# A nanobody against a DUF5615 domain-containing protein

The surface in question lay on a bacterial DUF5615 domain-containing protein, where one face of a helix sat beside a stretch of beta sheet and its adjoining loops. Everything said here about structure and binding came from computed models rather than measurement.

The target had this sequence: MKFLADENFDNTIIRGLIRRNSNIDIIRVQDVGLSGKDDPTILAWAARENRILLTHDVATITRYAYERVVASQPMPGVIEISLDAAVGKVIEDIILLLECSSESELEGQIQYLPL

The nanobody started as: QVQLVESGGGVVQPGRSLRLSCAASGFTFSDSDMGWYRQAPGKQRELVAYIDADDDEIRYADSVKGRFTISRDNSKNTMYLQMNSLKPEDTAVYYCARFAWYRRLDVYWGQGTQVTVSS

Here is the predicted structure of the unmutated complex.
């Protein structure tokens, strides 16, 4: 299970995930040269790389992800995380998804956290 | 509890018409985005037609525009697909789909109905 963190994704969550699982495969949009790219470009890239997107965006990027699902286009998954959620709870929920879900269960999925 | 039951499929000659129905139960039909999808042998499932919950947005695949019409009747909890001028390339299993949001996107599928267009 591989992740892509949106450019504005909370780095505290990323650090917490790595501390809990040092083998987690997570990269950031800015680390792969996608800074400032539009949402459809980010989603298409995530699809080609088979990465689940982590985002705080409740409006635009999740709508584009929904449109990919409607059009039967590849969408490995989107996890939408509330900015109001406790960081520890979010980390626990992502670790639970990583440990208890297959990759196919997140395919085409837009999952809101906390659980 | 969510049930989607397609009907109206069959074997027809090219140029004829069919009307598919999707009878829905176990959810609030008027609040759900709905669609028709199809899968031909050896191909991926593809969107045919989509209608949102308030009828503001209808989409058609380019291959069916002008020939197919999606509609819904909220009083009967039923979605329809009118298929005119049928072609052999329309041969597929047709699926009703319901899109639901709560804390996650859930997509519900019917069992499918076979449409075969051949001379």
């Amino acid at each position: 299970m591989k992740f892509l963190a949106d450019e504005n994704f909370d780095n505290t969550i990323i650090r917490g995930l790595i501390r809990r699982n040092s083998n987690i495969d997570i990269i950031r949009v800015q680390d792969v040269g996608l800074s400032g790219k539009d949402d459809p470009t980010i989603l298409a890239w995530a699809a080609r790389e088979n990465r689940i997107l982590l985002t705080h965006d409740v409006a635009t990027i999740t709508r584009y992800a929904y449109e990919r699902v409607v059009a039967s286009q590849p969408m490995p998954g989107v996890i939408e995380i509330s900015l109001d959620a406790a960081v520890g709870k979010v980390i626990e929920d992502i670790i639970l998804l990583l440990e208890c879900s297959s990759e196919s269960e997140l395919e085409g999925q837009i999952q809101y956290l906390p659980l | 509890q969510v049930q989607l039951v397609e009907s109206g499929g069959g074997v027809v000659q090219p140029g004829r018409s069919l009307r598919l129905s999707c009878a829905a139960s176990g959810f609030t039909f008027s609040d759900s985005d709905m669609g028709w999808y199809r899968q031909a042998p050896g191909k991926q499932r593809e969107l045919v037609a989509y209608i949102d919950a308030d009828d503001d947005e209808i989409r058609y695949a380019d291959s069916v525009k002008g020939r197919f019409t999606i509609s819904r009747d909220n009083s009967k909890n039923t979605m329809y697909l009118q298929m005119n001028s049928l072609k052999p390339e329309d041969t597929a299993v047709y699926y009703c789909a319901r899109f639901a949001w709560y804390r996650r996107l859930d997509v519900y599928w019917g069992q499918g109905t076979q449409v075969t267009v051949s001379s």

Residues are numbered sequentially along each chain, without an antibody numbering scheme. Each step modified the best design so far and was compared with it.

## CDR3 and the target helix

Step 1 made two replacements in the binder's CDR3 loop, Trp101Leu/Arg104Gly. Neither old residue had known partners, because the starting nanobody could not be placed reliably on the target. Predicted binding was far stronger, and this became the best design so far. Leu101 rested against target Tyr66, while Gly104 grazed target Glu80 and Ile110. Shedding bulk may have let the loop settle, though neither replacement could be credited alone.

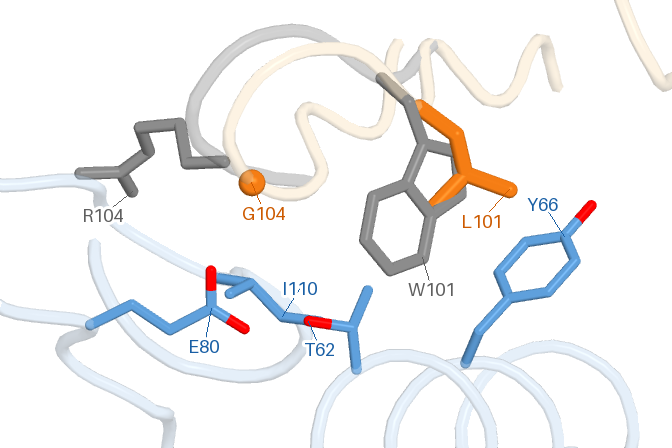
Trp101Leu/Arg104Gly near target Tyr66, Glu80 and Ile110, with the old binder laid onto the new pose, old side chains gray, new ones orange and target residues blue. Each close-up shows one of several predicted models, with close polar atoms joined by dashes; the text counts only contacts that most of the models share.

Step 2, Phe99Tyr, added a hydroxyl to a binder ring lying against target Tyr66 and Val70. It was predicted to weaken binding greatly and was dropped. No dependable complex emerged, perhaps because the hydroxyl had neither room nor a partner in that nonpolar contact.

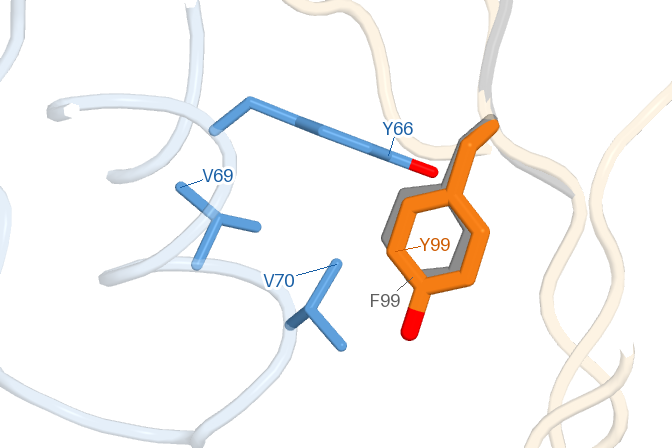
Phe99Tyr laid onto the earlier pose, beside target Tyr66, Val69 and Val70.

In step 3 came Leu101Val/Leu105Ile. Binder Leu101 touched target Tyr66, while Leu105 nestled among target Tyr66, Val69 and Ile110 and hydrogen-bonded to Ile110, backbone to backbone. Predicted binding was much weaker, so both leucines stayed. The variant's position was uncertain. Valine and isoleucine branch next to the backbone, and either might have spoiled the fit.

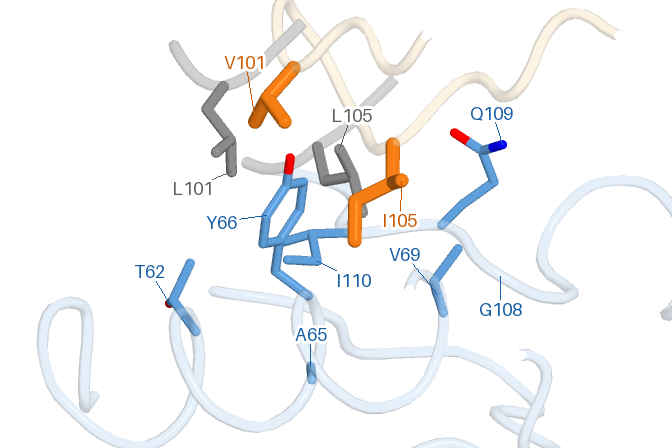
Leu101Val/Leu105Ile with target Tyr66, Val69 and Ile110.

Step 4, Leu101Met, changed only the first of those leucines, the one resting on target Tyr66. The replacement was predicted to weaken binding sharply and was discarded. No contacts could be assigned with confidence. Since methionine is also hydrophobic, leucine's compact, branched shape probably mattered.

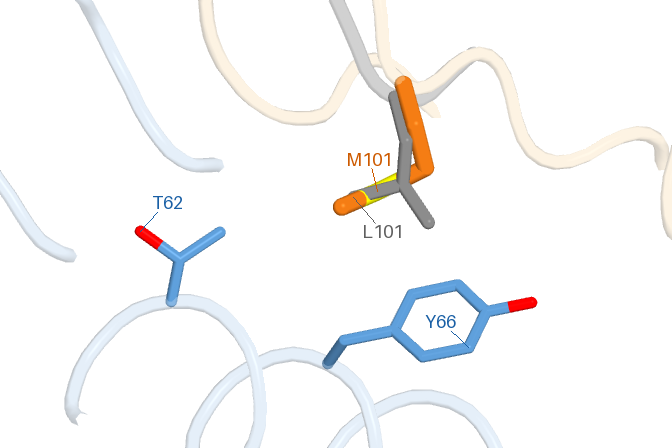
Leu101Met beside target Thr62 and Tyr66.

Step 5, Phe99Tyr/Gly104Asn, altered the ring on target Tyr66 and Val70 and the glycine skimming target Glu80 and Ile110. With far weaker predicted binding, the pair was set aside. The model gave no clear placement. Tyrosine alone had already done as much, so little could be learned about the asparagine.

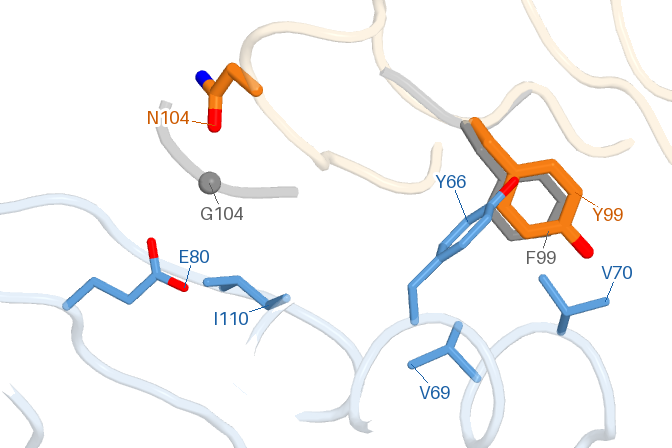
Phe99Tyr/Gly104Asn on the earlier pose, with target Tyr66, Val70, Glu80 and Ile110.

## CDR3 between helix and strand

Step 6, Leu105Phe, put a ring in place of the leucine spanning target Tyr66, Val69 and Ile110. Predicted binding became much weaker, and leucine was retained. The binder had no settled position, plausibly because a ring was too large to fit while the backbones stayed paired.

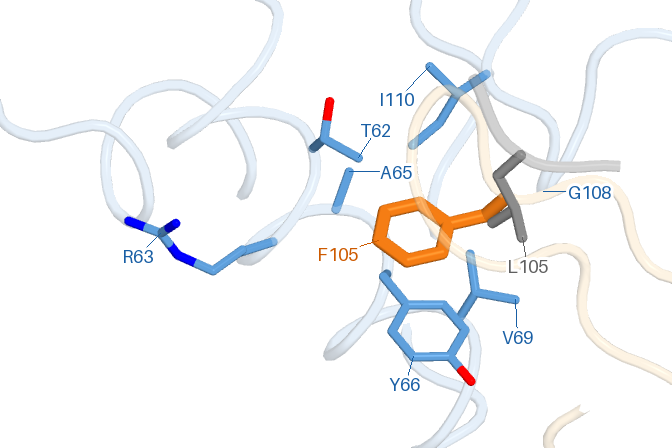
Leu105Phe on the earlier pose, among target Tyr66, Val69 and Ile110.

Step 7 was Val107Ile, at a binder residue whose backbone hydrogen-bonded to target Gln109. This was predicted to weaken binding severely and was not kept. The arrangement of the chains became doubtful. A backbone bond did not explain such sensitivity, although space for the side chain may have been tight.

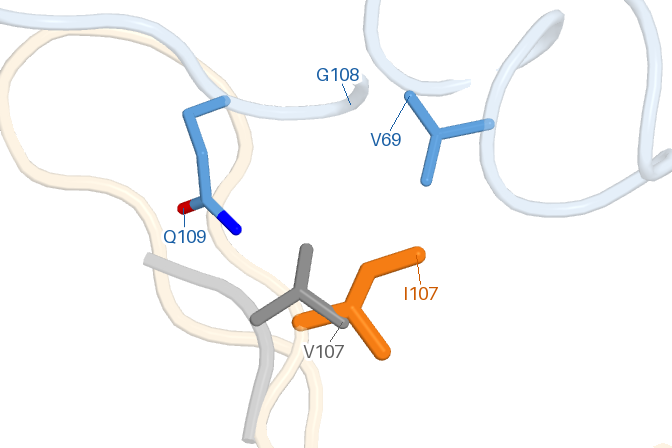
Val107Ile on the earlier pose, near target Val69, Gly108 and Gln109.

For step 8, Ala100Asp placed a charge at a binder position with no consistent target contact. Predicted binding was far weaker, and alanine remained. There was no trustworthy complex to inspect. The effect may have been indirect, through loop shape or repulsion from a target that is acidic overall.

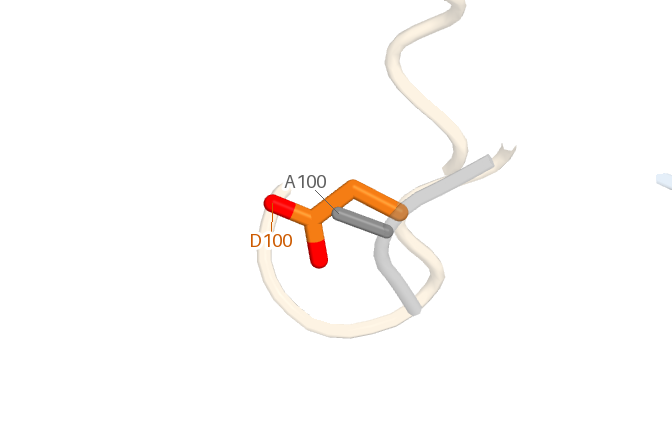
Ala100Asp on the earlier pose, with no target residue near enough to draw.

Step 9, Leu105Ile/Val107Thr, changed the residues whose backbones bonded to target Ile110 and Gln109, the leucine also touching the helix. Together they were predicted to weaken binding greatly, and neither was carried forward. The binder could not be located reliably. Altered branching, added polarity or both could have been responsible.

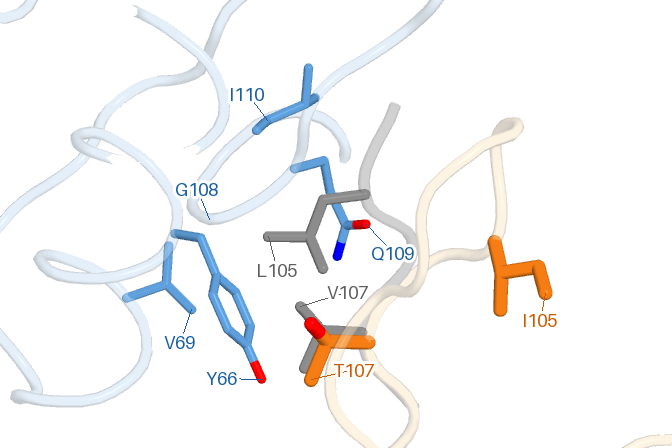
Leu105Ile/Val107Thr on the earlier pose, with target Tyr66, Val69, Gln109 and Ile110.

Step 10 introduced Phe99Arg/Gly104Phe, where the old ring met target Tyr66 and Val70 and the glycine brushed target Glu80 and Ile110. Much weaker predicted binding ruled it out. New contacts were unresolved, but a charge on a nonpolar patch or bulk in place of glycine might each have been costly.

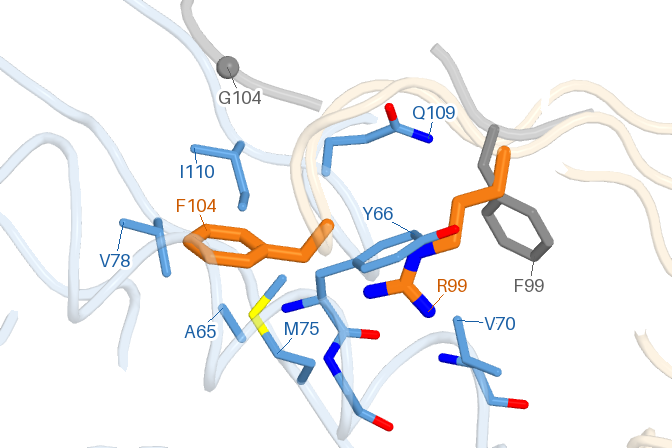
Phe99Arg/Gly104Phe on the earlier pose, with target Tyr66, Glu67, Val70 and Ile110.

In step 11, Val107Asn gave a polar side chain to the residue bonded to target Gln109. Predicted binding was far weaker, so valine stayed. No convincing complex formed in the model. As isoleucine had also fared poorly, the position seemed to need valine's particular size and shape.

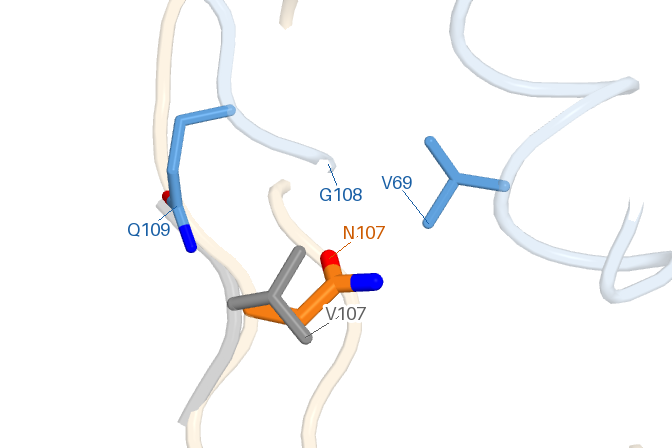
Val107Asn on the earlier pose, near target Val69, Gly108 and Gln109.

Step 12, Phe99Val/Val107Leu, shrank the side chain on target Tyr66 and Val70 and enlarged the one by target Gln109. The combination was predicted to weaken binding substantially and was abandoned. Placement was again uncertain. Both new residues were hydrophobic, suggesting that this property was insufficient at one site or both.

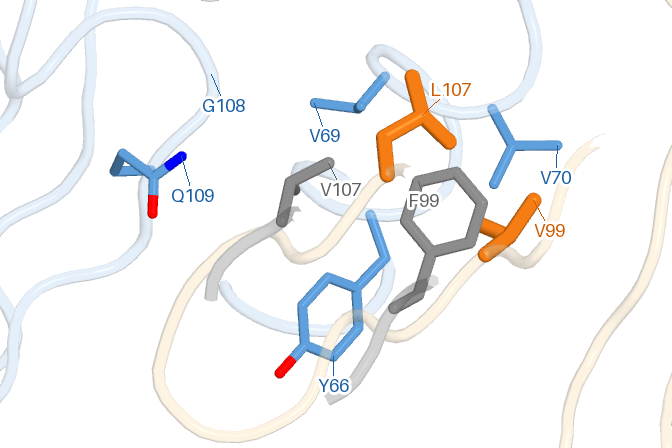
Phe99Val/Val107Leu with target Tyr66, Val70 and Gln109.

## CDR1 and the strand side of CDR3

Step 13, Asp33Ile/Asp106Thr, removed two binder acids. Asp33 in CDR1 hydrogen-bonded to target Tyr66, and Asp106 lightly touched target Gln109. Predicted binding came out much weaker, leaving the best design so far unchanged. The variant lacked a reliable position. Isoleucine's side chain cannot hydrogen-bond, a plausible cause that this pair could not isolate.

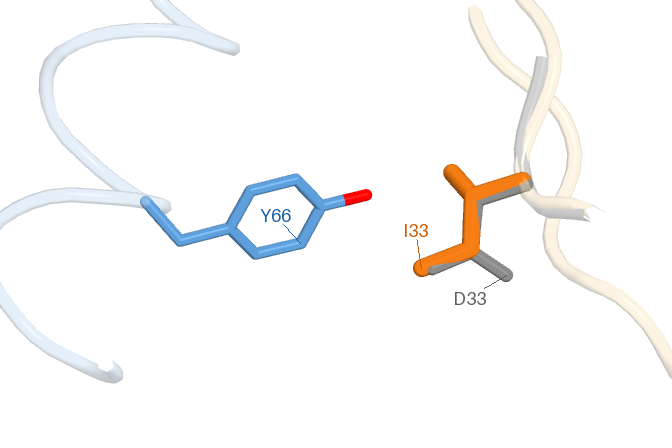
Asp33Ile on the earlier pose, beside target Tyr66.

Step 14, Asp106Arg, reversed the charge of the residue brushing target Gln109. It was predicted to strengthen binding and joined the best design so far. Arg106 made only glancing contact with target Gln109 and Gln111, which hardly explained the gain. A better charge match to the acidic target may have helped.

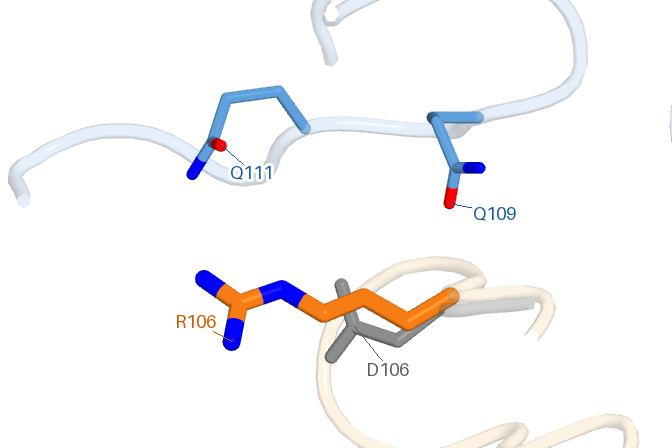
Asp106Arg beside target Gln109 and Gln111.

On that background, step 15 made Val107Thr alone, at the backbone link to target Gln109. Predicted binding was far weaker, and valine was kept. The hydrogen bond survived, but binder Phe99 lost its packing against target Val70. Threonine resembles valine with a hydroxyl for one methyl, so a nonpolar group of just this size may have helped position the loop.

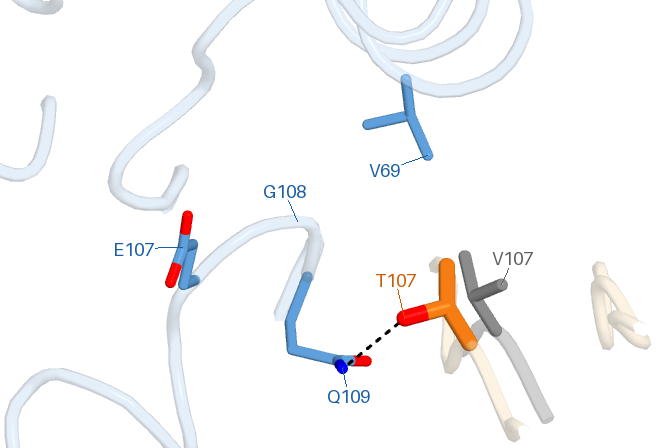
Val107Thr with target Val69, Glu107, Gly108 and Gln109.

Step 16, Leu101Tyr/Gly104Met, enlarged the leucine on target Tyr66 and the glycine then skimming target Glu80, Ile110 and Tyr112. The pair was predicted to weaken binding greatly and went no further. Like the starting design, also bulky at both positions, it could not be placed with confidence, which suggested crowding.

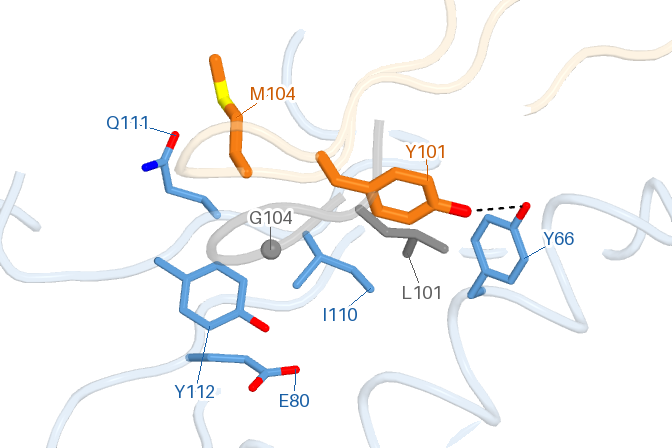
Leu101Tyr/Gly104Met with target Tyr66, Glu80, Ile110 and Tyr112.

## CDR2 and the helix face

Step 17, Asp52Asn, neutralized a binder CDR2 residue that had no persistent target contact. Predicted binding was stronger, making this the best design so far. Asn52 had no steady partner on the target either, but binder Asp33 now packed against target Tyr66. Removing a charge from the very acidic CDR2 may have eased repulsion and let neighboring residues settle.

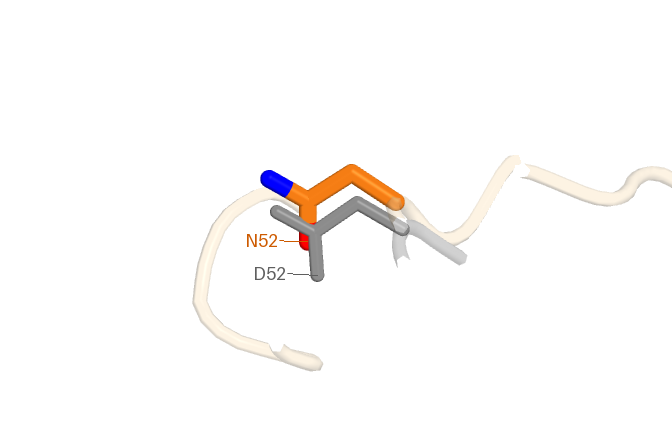
Asp52Asn, with no target residue close enough to show.

Step 18, Phe99Asn/Leu101Val, shortened two side chains on target Tyr66, the first of which also met target Val70. Predicted binding was much weaker, and the variant was rejected. Its contacts could not be established, but the smaller residues probably offered the helix too little nonpolar surface.

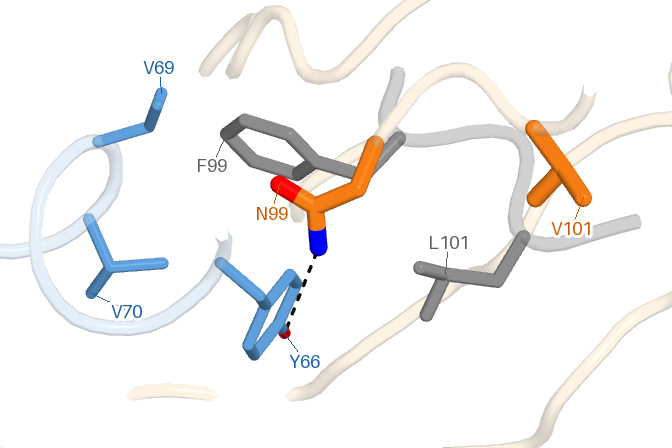
Phe99Asn/Leu101Val with target Tyr66, Val69 and Val70.

## The whole interface

The best design overall came from step 17 and carried Asp52Asn/Trp101Leu/Arg104Gly/Asp106Arg. Its predicted binding was far stronger than the starting design's, and its interface was modelled with confidence.

Its sequence was: QVQLVESGGGVVQPGRSLRLSCAASGFTFSDSDMGWYRQAPGKQRELVAYINADDDEIRYADSVKGRFTISRDNSKNTMYLQMNSLKPEDTAVYYCARFALYRGLRVYWGQGTQVTVSS

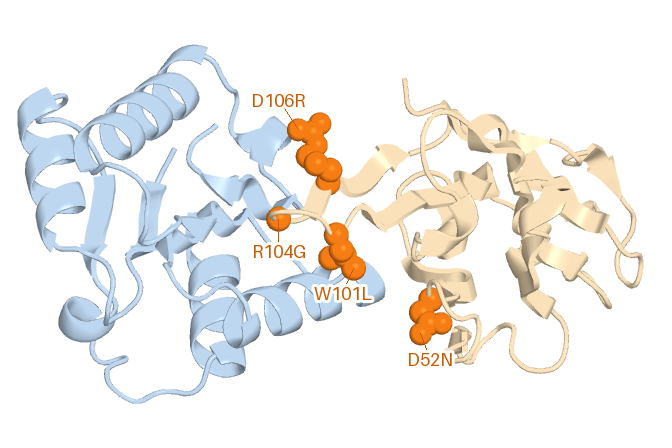
The final complex, with the target pale blue, the binder pale orange and side chains that differ from the start as orange spheres.

What did this target want from a binder? On the helix, the predictions favored closely fitted nonpolar side chains: Phe99 on target Tyr66 and Val70, Leu101 on Tyr66, and Leu105 bridging Tyr66 and Val69 to the strand's Ile110. Along that strand, they favored backbone hydrogen bonds from binder Leu105 and Val107, with valine preferred to every alternative tried at 107. Glycine appeared to suit binder position 104, although it was never changed alone.

Other modelled contacts surrounded this core, none tested individually. Binder Asp33 and Tyr50 hydrogen-bonded to target Tyr66, binder Tyr37 and Tyr50 lay against target Val70, and binder Leu47 made a backbone bond to target Ser72. Binder Arg59 formed a salt bridge with target Glu67, despite the like charge of binder Glu57 nearby, and binder Arg103 packed against and hydrogen-bonded to target Tyr112.

At the margins, the predictions favored less negative charge, with asparagine at binder position 52, arginine at 106 and no aspartate at 100. In the core, they argued against even conservative replacements, such as tyrosine at 99, methionine at 101, phenylalanine at 105, and isoleucine or threonine at 107.